Engineer: The binder covers a largely helical surface of the target, where exposed hydrophobic side chains lie among acidic residues and glutamines. The target is a Tc1-like transposase DDE domain-containing protein from Myotis myotis.

Target sequence: MGYGSRRPVRTPLLSAVTKIKHLQFAQEHKNWTVEHWKKVMWSDESRFQLHHADGRVRIWRKQHESMHPTCMSTTLQTGGGSVMVWGMFSWHDLGPLIRVEQHLNSTTYLSIVADEVHPITLMAYPSGDGFLRQDNAPCHSAHIVQEWFQKHEGDFTLLRWPPQSPDLNPIEHLWDEVRRAIRQLVPQPSNLTELDSAIHQAWCQIPRITFQHLVESMPRRIATVMKAKGGPMKY

Starting minibinder, 70 residues: SRRARLRRQLRATVEKMAQAQEVLRYLARQIQQTTDPAERRLLQAQFNEYMARFNAYFAEAKRLVRLIKQ

Structure prediction before any mutation:
């Protein structure tokens, strides 16, 4: 019982398993060159919070006083919430960025893979030598998704991904670029529609050298994880 | 051949997608930098137009890819 002295410490067991799988991935790819990593299509989901404008409703809620529909349109819808996106990129180009529901299910994920990822794969890697990175989320492992991948296994290879390894995924830095660009906007997005638009614009303006440099850093990321014996790296 | 013609069409369409993407990158950067609301609104309209062009080219590229895979 690793947490019996002061707090639950089930994380040590989980952390140990995570470190092993993290190191295994690095060892399996220790000889991958930049040219190998250029064939990877990096994908991920990310959530963007609507920044809390001031910690309180910016305008008075008249809903309870007047009960007029006109009065209630200006307050609570702007106070919070988030936009979830699915995105991908490769050394060659930024791929699609798609707003998804807060609960991404397997049917929706399959439509993204079949309608967006697959055509891009055929355009960029026509000989079938591309790799798709996805994490181990349940919607990615669903039977209908796995059947689709098996049917199309000649078109690309799934890159098996270790759990809890965002430090190895270069798309995380692109999410940071998007967040930084949004924080610099004047005025800030005030509702989810504006936030969604801002996310897409920030994504589109990312320079080519930025995402190409991230892919070219992969051999160094792998070497760093091996030097740390599976421990996490700063990313 | 038919497959060769389709591949030439696909390559031309992908080139138009790339050109539109560079325009979108430029416009997004200009929107980020402008502080004038009227200029931002004009840039936003131009961005939306080029996004529609990019999406049309992407849809055509998807159609061509499916035909090639037949």
């Amino acid at each position: 019982m690793g947490y019996g002295s002061r707090r639950p410490v089930r994380t040590p067991l989980l952390s140990a398993v995570t470190k092993i799988k993290h190191l295994q991935f690095a060892q399996e790819h220790k000889n991958w060159t930049v040219e190998h990593w250029k064939k990877v299509m990096w994908s991920d989901e990310s959530r963007f919070q609507l920044h809390h404008a001031d910690g309180r409703v910016r305008i008075w809620r008249k809903q309870h006083e007047s009960m007029h529909p006109t009065c209630m349109s200006t307050t609570l819808q702007t106070g919070g919430g988030s936009v979830m996106v699915w995105g991908m990129f490769s050394w060659h180009d930024l791929g699609p960025l798609i707003r998804v529901e807060q609960h991404l299910n397997s049917t929706t994920y399959l439509s993204i893979v079949a309608d967006e990822v697959h055509p891009i794969t055929l355009m960029a890697y026509p000989s079938g030598d591309g790799f798709l990175r996805q994490d181990n989320a349940p919607c990615h492992s669903a039977h209908i998704v796995q059947e689709w991948f098996q049917k199309h296994e000649g078109d690309f290879t799934l890159l098996r991904w270790p759990p809890q390894s965002p430090d190895l995924n270069p798309i995380e830095h692109l999410w940071d670029e998007v967040r930084r660009a949004i924080r610099q906007l004047v005025p800030q997005p005030s509702n989810l529609t504006e936030l969604d638009s801002a996310i897409h614009q920030a994504w589109c303006q990312i320079p080519r050298i930025t995402f190409q440099h991230l892919v070219e850093s992969m051999p160094r990321r792998i070497a760093t994880v091996m030097k740390a014996k599976g421990g996490p790296m700063k990313y | 051949s038919r497959r060769a013609r389709l591949r030439r069409q696909l390559r031309a369409t992908v080139e138009k997608m790339a050109q539109a993407q560079e325009v979108l990158r430029y416009l997004a950067r200009q929107i980020q930098q402008t502080t004038d609301p009227a200029e931002r609104r004009l840039l936003q309209a131009q961005f939306n137009e080029y996004m529609a062009r990019f999406n049309a080219y992407f849809a055509e590229a998807k159609r061509l890819v499916r035909l090639i895979k037949q």

How do they meet?

Analyst: The binder uses two helices. Its Ala28, Ile31 and Phe47 cover the target's Gln201, Cys204 and Gln205. Farther along helix 2, its Phe58, Ala61 and Val65 meet the hydrophobic patch around target Met123, while Lys62, Arg66 and Lys69 pair with target acids. All structures here are computed, and each effect reflects a model's assessment of the interface, not a measurement.

Engineer: The first trial puts lysine in place of Val14 and alanine in place of Gln32, both in helix 1. What happens?

Analyst: Predicted binding is improved, and this becomes the parent, the design that further changes build on. Lys14 only grazes target Met123, where valine packed, and Ala32 gives up a hydrogen bond to the target's Ala181 backbone. Binder Val65 gains contact with target Pro119, but other polar contacts disappear, so the contacts do not readily explain the gain.

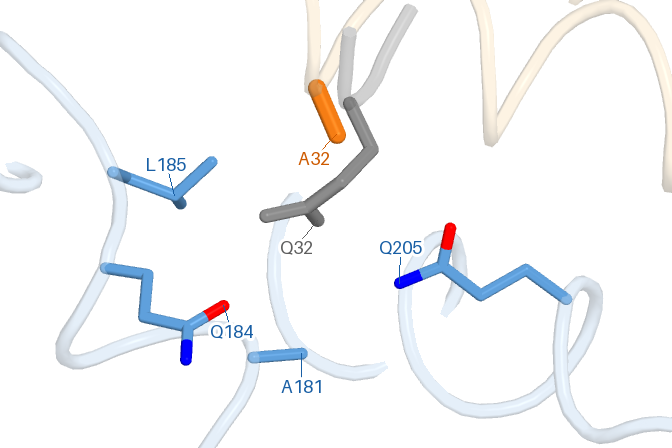
Alanine in place of Gln32 near target Ala181, Gln184, Leu185 and Gln205, with the old side chain gray, the new orange and target residues blue. Throughout, dashed lines are the polar contacts of just the one model drawn; only those that persist from model to model count as bonds in the text.

Engineer: What about lysine in place of Arg40 and leucine in place of Met51, in helix 2?

Analyst: Computed binding goes down, so the parent stays. Lysine keeps the charge but loses arginine's hydrogen bond to the target's Val186 backbone, perhaps for lack of reach. Leu51 also loses a faint contact with target Cys204.

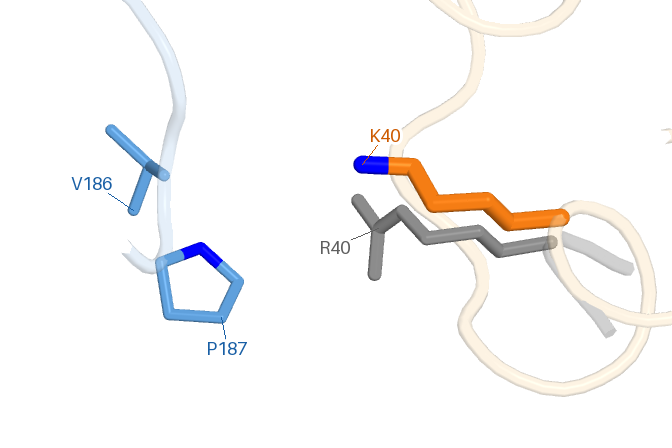
Lysine in place of Arg40, beside target Val186 and Pro187.

Engineer: And glutamate in place of Lys14, with histidine in place of Lys62?

Analyst: Predicted binding is greatly reduced. His62 still rests on target Pro119 but loses the salt bridge to Glu116 and the hydrogen bond to Asp115's backbone. Binder position 14 stays marginal. Both changes remove positive charge, which probably suits this acidic region poorly.

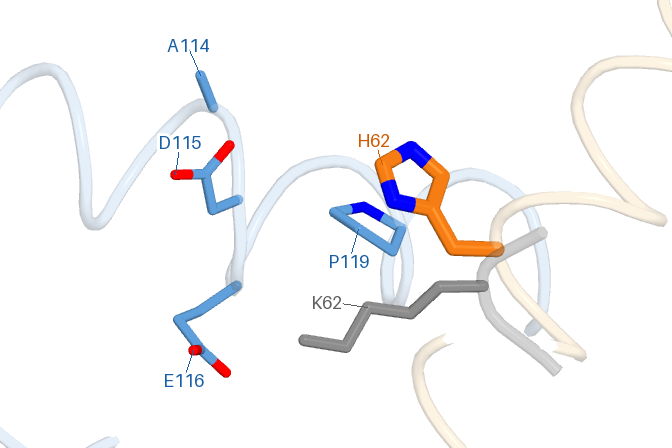
Histidine in place of Lys62, with target Asp115, Glu116 and Pro119.

Engineer: Asparagine in place of Arg29, and arginine in place of Ala56?

Analyst: Predicted binding is about unchanged, and neither is kept. Asn29, in helix 1, turns a glancing contact with target Gln205 into a hydrogen bond. Binder position 56 has no lasting target contact either way.

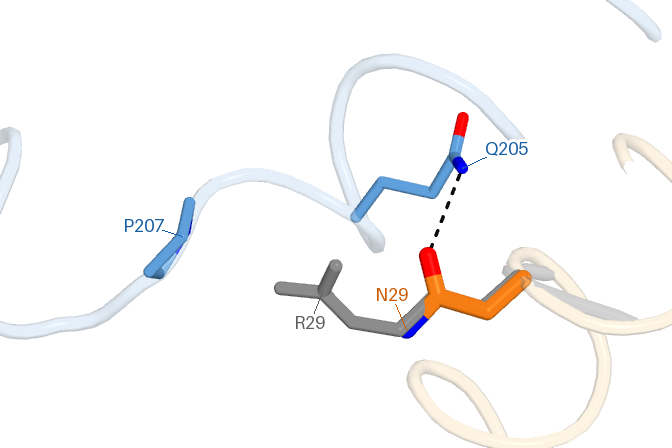
Asparagine in place of Arg29, near target Gln205 and Pro207.

Engineer: What if asparagine goes in place of both Arg25 and Arg29?

Analyst: The pair is predicted to be harmless, but the parent stands. Where Arg25 leaned on target Gln205, Asn25 bonds to the backbone of Cys204, Gln205 and Ile206. Binder Asn29 bonds to that stretch too. Extra hydrogen bonds need not pay, possibly because they replace bonds to water.

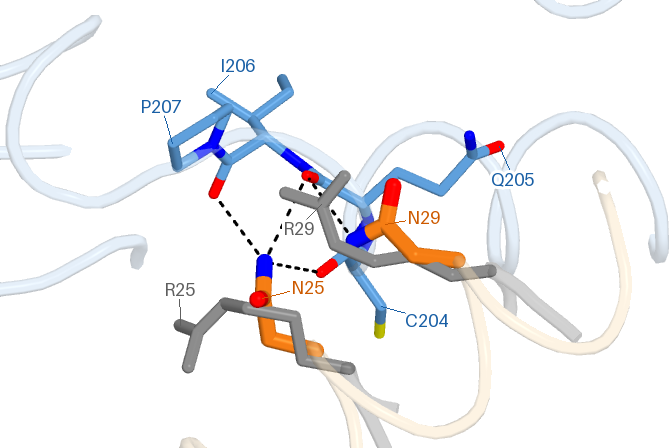
Asparagines in place of Arg25 and Arg29, along target Cys204 to Pro207.

Engineer: Next is asparagine in place of Arg29 with serine in place of Gln44.

Analyst: This comes out ahead in the prediction and becomes the parent. Asn29 again bonds to target Gln205, while the shorter Ser44, in helix 2, loses glutamine's bond to target Gln201. The earlier Asn29 pairs were neutral, which points toward serine or the combination, though neither change is isolated.

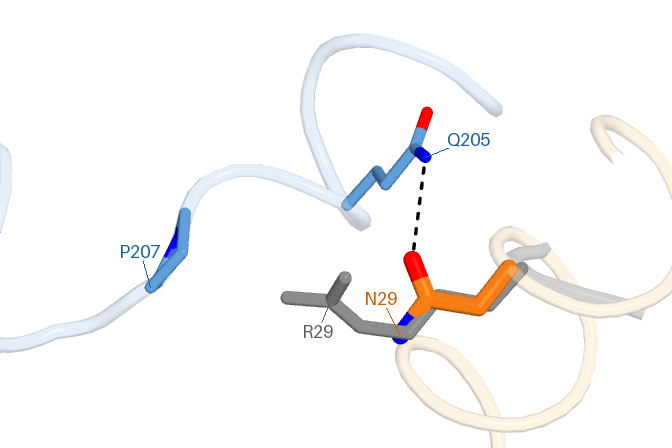
Asparagine in place of Arg29, with target Gln205 and Pro207.

Engineer: How about aspartate in place of Asn29 and isoleucine in place of Arg40?

Analyst: They are predicted to impair binding. Asp29 loses the bond to target Gln205. Arg40 bonds to the backbone of target Val186 and Pro187 in this parent, which isoleucine's hydrocarbon side chain cannot do.

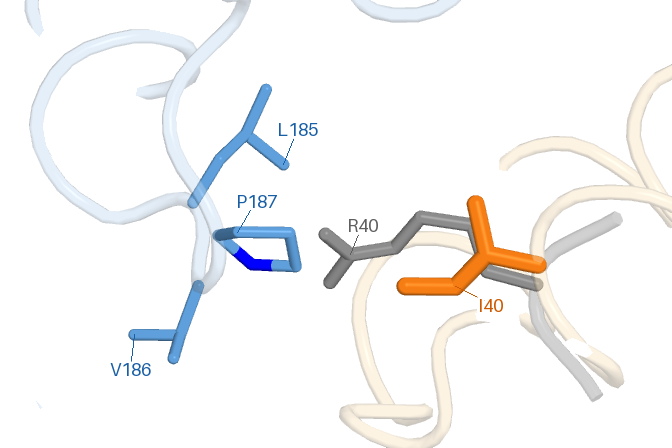
Isoleucine in place of Arg40, beside target Leu185, Val186 and Pro187.

Engineer: Tryptophan in place of Arg40, and alanine in place of Arg66?

Analyst: Computed binding goes down sharply. Neither new residue holds a target contact. The bonds to the target's Val186 loop vanish, as do Arg66's salt bridge to target Asp115 and its bond to Ala114's backbone. Helix 2 seems to lose a tether at each end.

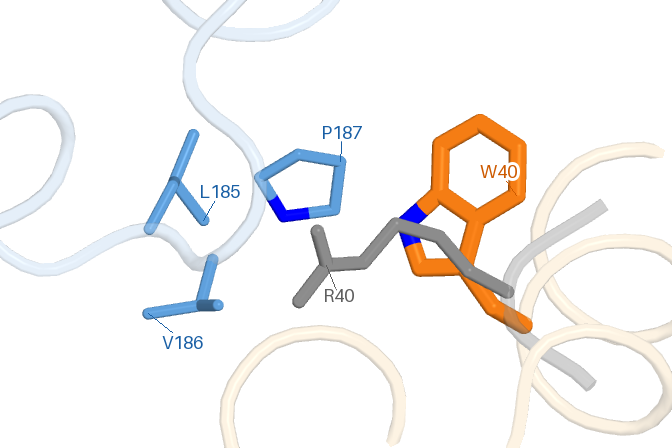
Tryptophan in place of Arg40, with target Leu185, Val186 and Pro187.

Engineer: What follows from threonine in place of Ile31 and phenylalanine in place of Val65?

Analyst: The design falls far behind in the prediction. Thr31 still meets target Gln201. Phe65 keeps target Leu122 and Met123 but loses Pro119, and binder Leu10 and Ala61 come off Met123. Despite new hydrogen bonds elsewhere, the ring may be too bulky for this patch.

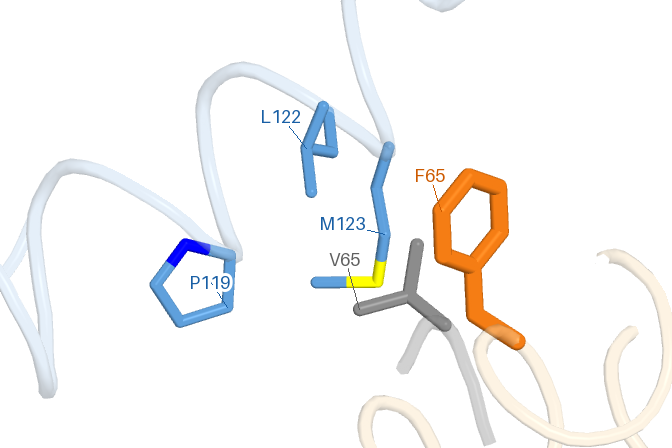
Phenylalanine in place of Val65, near target Pro119, Leu122 and Met123.

Engineer: Leucine in place of Ala28, with alanine in place of Ser44?

Analyst: That is predicted to be very harmful. No reliable bound arrangement emerges, so the new contacts are unknown. In the parent, Ala28 sits against target Gln201 and Gln205, while Ser44 only brushes Gln201, making crowding by leucine a plausible cause.

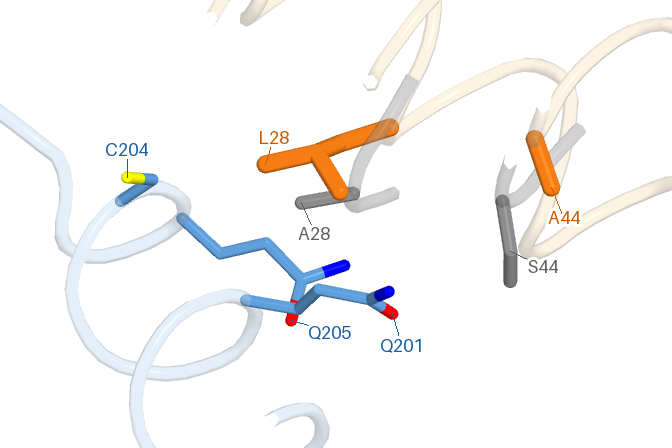
Leucine in place of Ala28 and alanine in place of Ser44, with target Gln201, Cys204 and Gln205.

Engineer: And histidine in place of Ile31, plus valine in place of Met51?

Analyst: Predicted binding is much reduced. His31 scarcely reaches target Gln201, where isoleucine packed, and Val51 loses the light touch on target Cys204. Binder Arg25, Ala28 and Asn29 also lose contacts, suggesting that helix 1 sits less well.

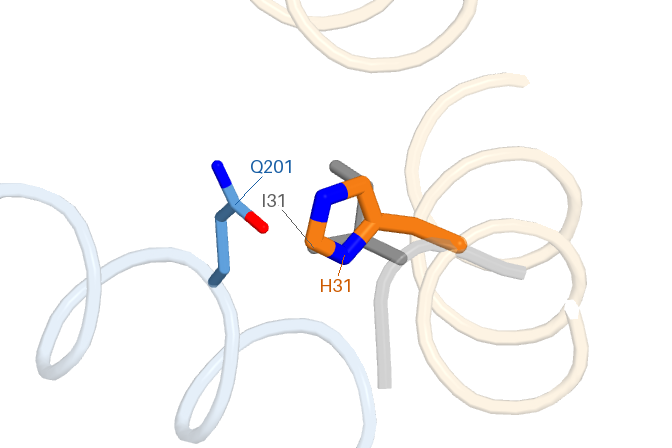
Histidine in place of Ile31, beside target Gln201.

Engineer: What about glutamate in place of Phe47 and tyrosine in place of Ala61?

Analyst: Computed binding drops steeply, and the binder cannot be placed with confidence. Phe47 covered target Gln201 and Cys204, and Ala61 fitted against target Met123. Burying a charge at the first site or forcing a ring into the second could each be costly.

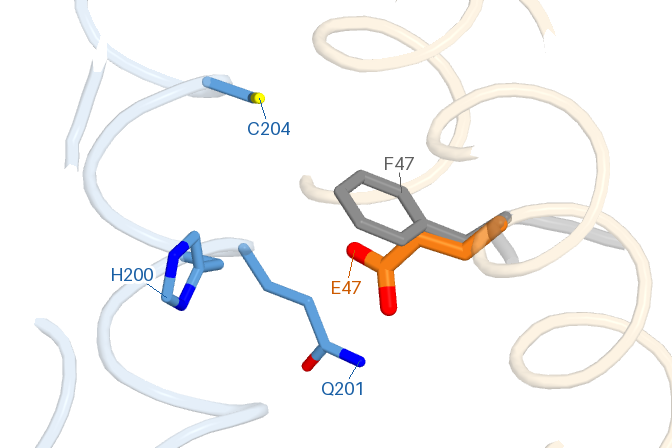
Glutamate in place of Phe47, overlaid on the parent's pose, with target His200, Gln201 and Cys204.

Engineer: Arginine in place of Gln21, and aspartate in place of Lys69?

Analyst: Predicted binding is essentially unchanged, so the parent stays. Arg21 turns a faint contact into a hydrogen bond to the target's Leu94 backbone. Asp69 still touches target Leu122 but loses the salt bridge to Asp155. That bridge may be dispensable, or the changes may cancel.

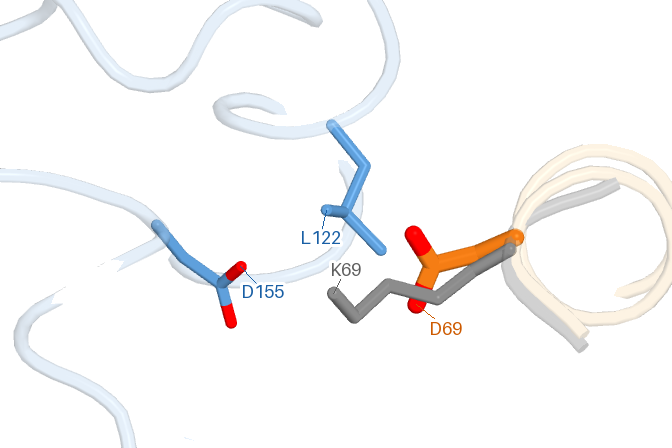
Aspartate in place of Lys69, near target Leu122 and Asp155.

Engineer: Now histidine in place of Arg25, with leucine in place of Phe58?

Analyst: Computed binding goes up, making this the parent. His25 keeps contact with target Gln205 and adds bonds to the backbone of Cys204 and Gln205. Binder Leu24 and Ala28 settle onto Cys204, and Ser44 bonds to target Gln201. Leu58 largely gives up phenylalanine's packing on target Ile120 and Met123. Closer seating of helix 1 may explain the gain, since similar backbone bonds from Asn25 came with no improvement.

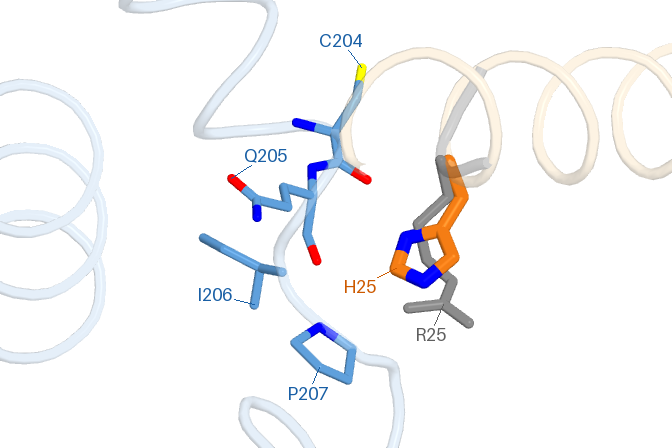
Histidine in place of Arg25, along target Cys204 to Pro207.

Engineer: Phenylalanine in place of Leu24, and threonine in place of Ile31?

Analyst: These are predicted to impair binding severely. Phe24 only skims target Cys204, where leucine packed, Thr31 leaves target Gln201, and binder His25 loses its backbone bonds. The original aliphatic pair may position helix 1 for those bonds.

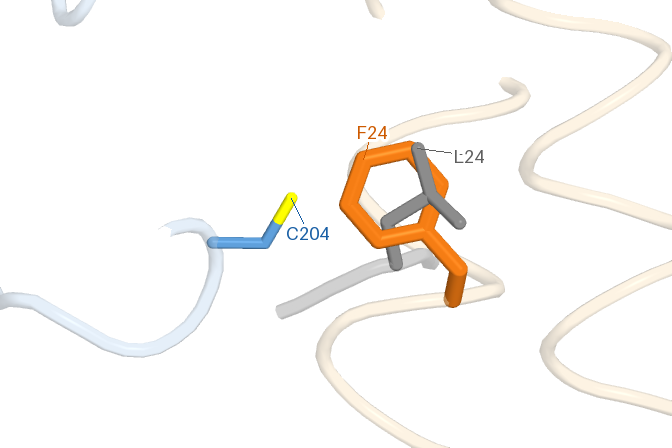
Phenylalanine in place of Leu24, beside target Cys204.

Engineer: What of tryptophan in place of Arg40 with asparagine in place of Phe47?

Analyst: It comes out far behind in the prediction, with no trustworthy pose to inspect. The changes remove both the arginine that bonds to the target's Val186 loop and the ring covering its Gln201 and Cys204. Either loss could matter.

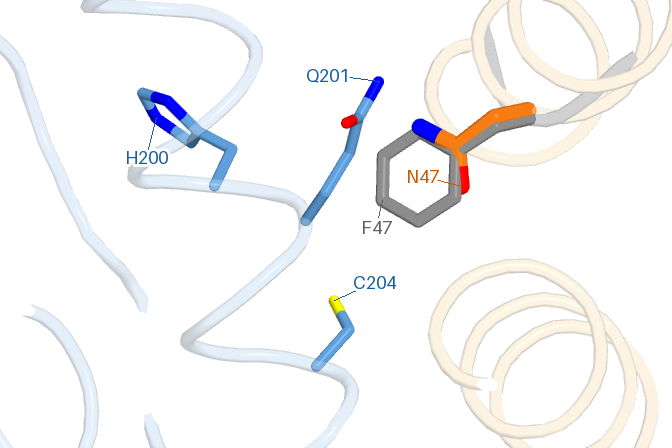
Asparagine in place of Phe47, overlaid on the parent's pose, with target His200, Gln201 and Cys204.

Engineer: Serine in place of Ala28, and methionine in place of Arg40?

Analyst: Predicted binding is strongly reduced, and the binder shifts. Ser28 trades alanine's snug packing for a bond to the target's Gln205 backbone, while Met40 lets go of the target loop. Binder Leu24 and His25 lose contacts with target Cys204, and new packing elsewhere apparently fails to compensate.

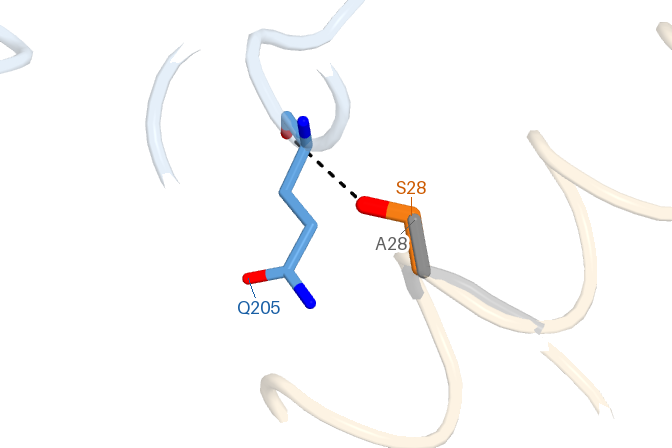
Serine in place of Ala28 near target Gln205, with the parent overlaid on the new pose.

Engineer: And alanine in place of Met51, with phenylalanine in place of Lys62?

Analyst: The pair is predicted to be harmful. Phe62 lies against target Glu116, Pro119, Ile120 and Met123, but cannot make lysine's salt bridge or backbone bond. Ala51 loses a slight contact with target Cys204. Packing seems a poor substitute for lysine's polar contacts, though the changes are not separated.

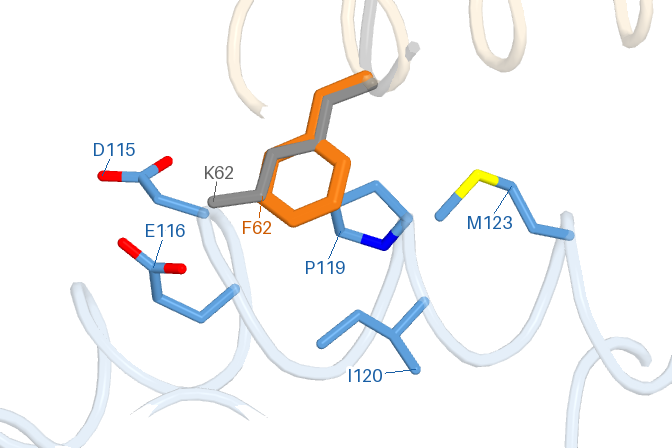
Phenylalanine in place of Lys62, with target Asp115, Glu116, Pro119, Ile120 and Met123.

Engineer: Which design is best overall?

Analyst: The one carrying Lys14, His25, Asn29, Ala32, Ser44 and Leu58. Its predicted binding is greatly improved over the start, and its interface is modelled with confidence.

Final sequence: SRRARLRRQLRATKEKMAQAQEVLHYLANQIAQTTDPAERRLLSAQFNEYMARFNAYLAEAKRLVRLIKQ

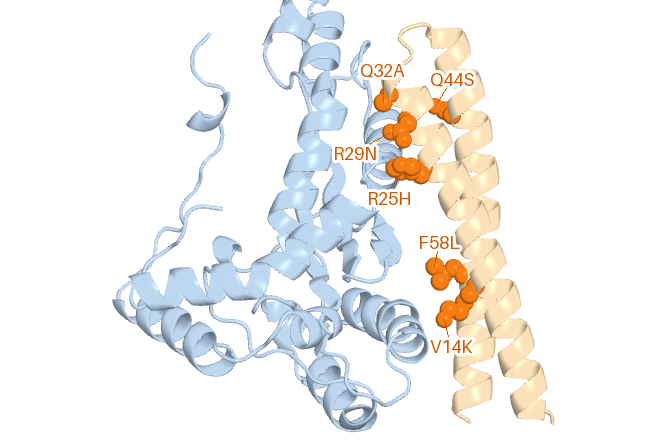
The final complex, with the target pale blue, the binder pale orange and side chains that differ from the start as orange spheres.

Engineer: What does this target want from a binder?

Analyst: Changes came in pairs, so individual preferences are inferred. Around target Gln201, Cys204 and Gln205, the predictions favor close packing from the binder's aliphatic Leu24 and Ile31, small Ala28 and aromatic Phe47, bordered by hydrogen bonds from compact His25, Asn29 and Ser44. At the target's Met123 patch, they favor modest hydrophobic residues such as Leu10, Ala61 and Val65.

They also favor long, positive hydrogen bond donors on helix 2: Arg40 for the target's Val186 and Pro187 backbone, and Lys62 and Arg66 for its Glu116 and Asp115. They argue against replacing those donors, adding bulk at binder positions 24, 28, 61 or 65, and making positions 31 or 47 polar. A new hydrogen bond is a poor reason to give up a close fit.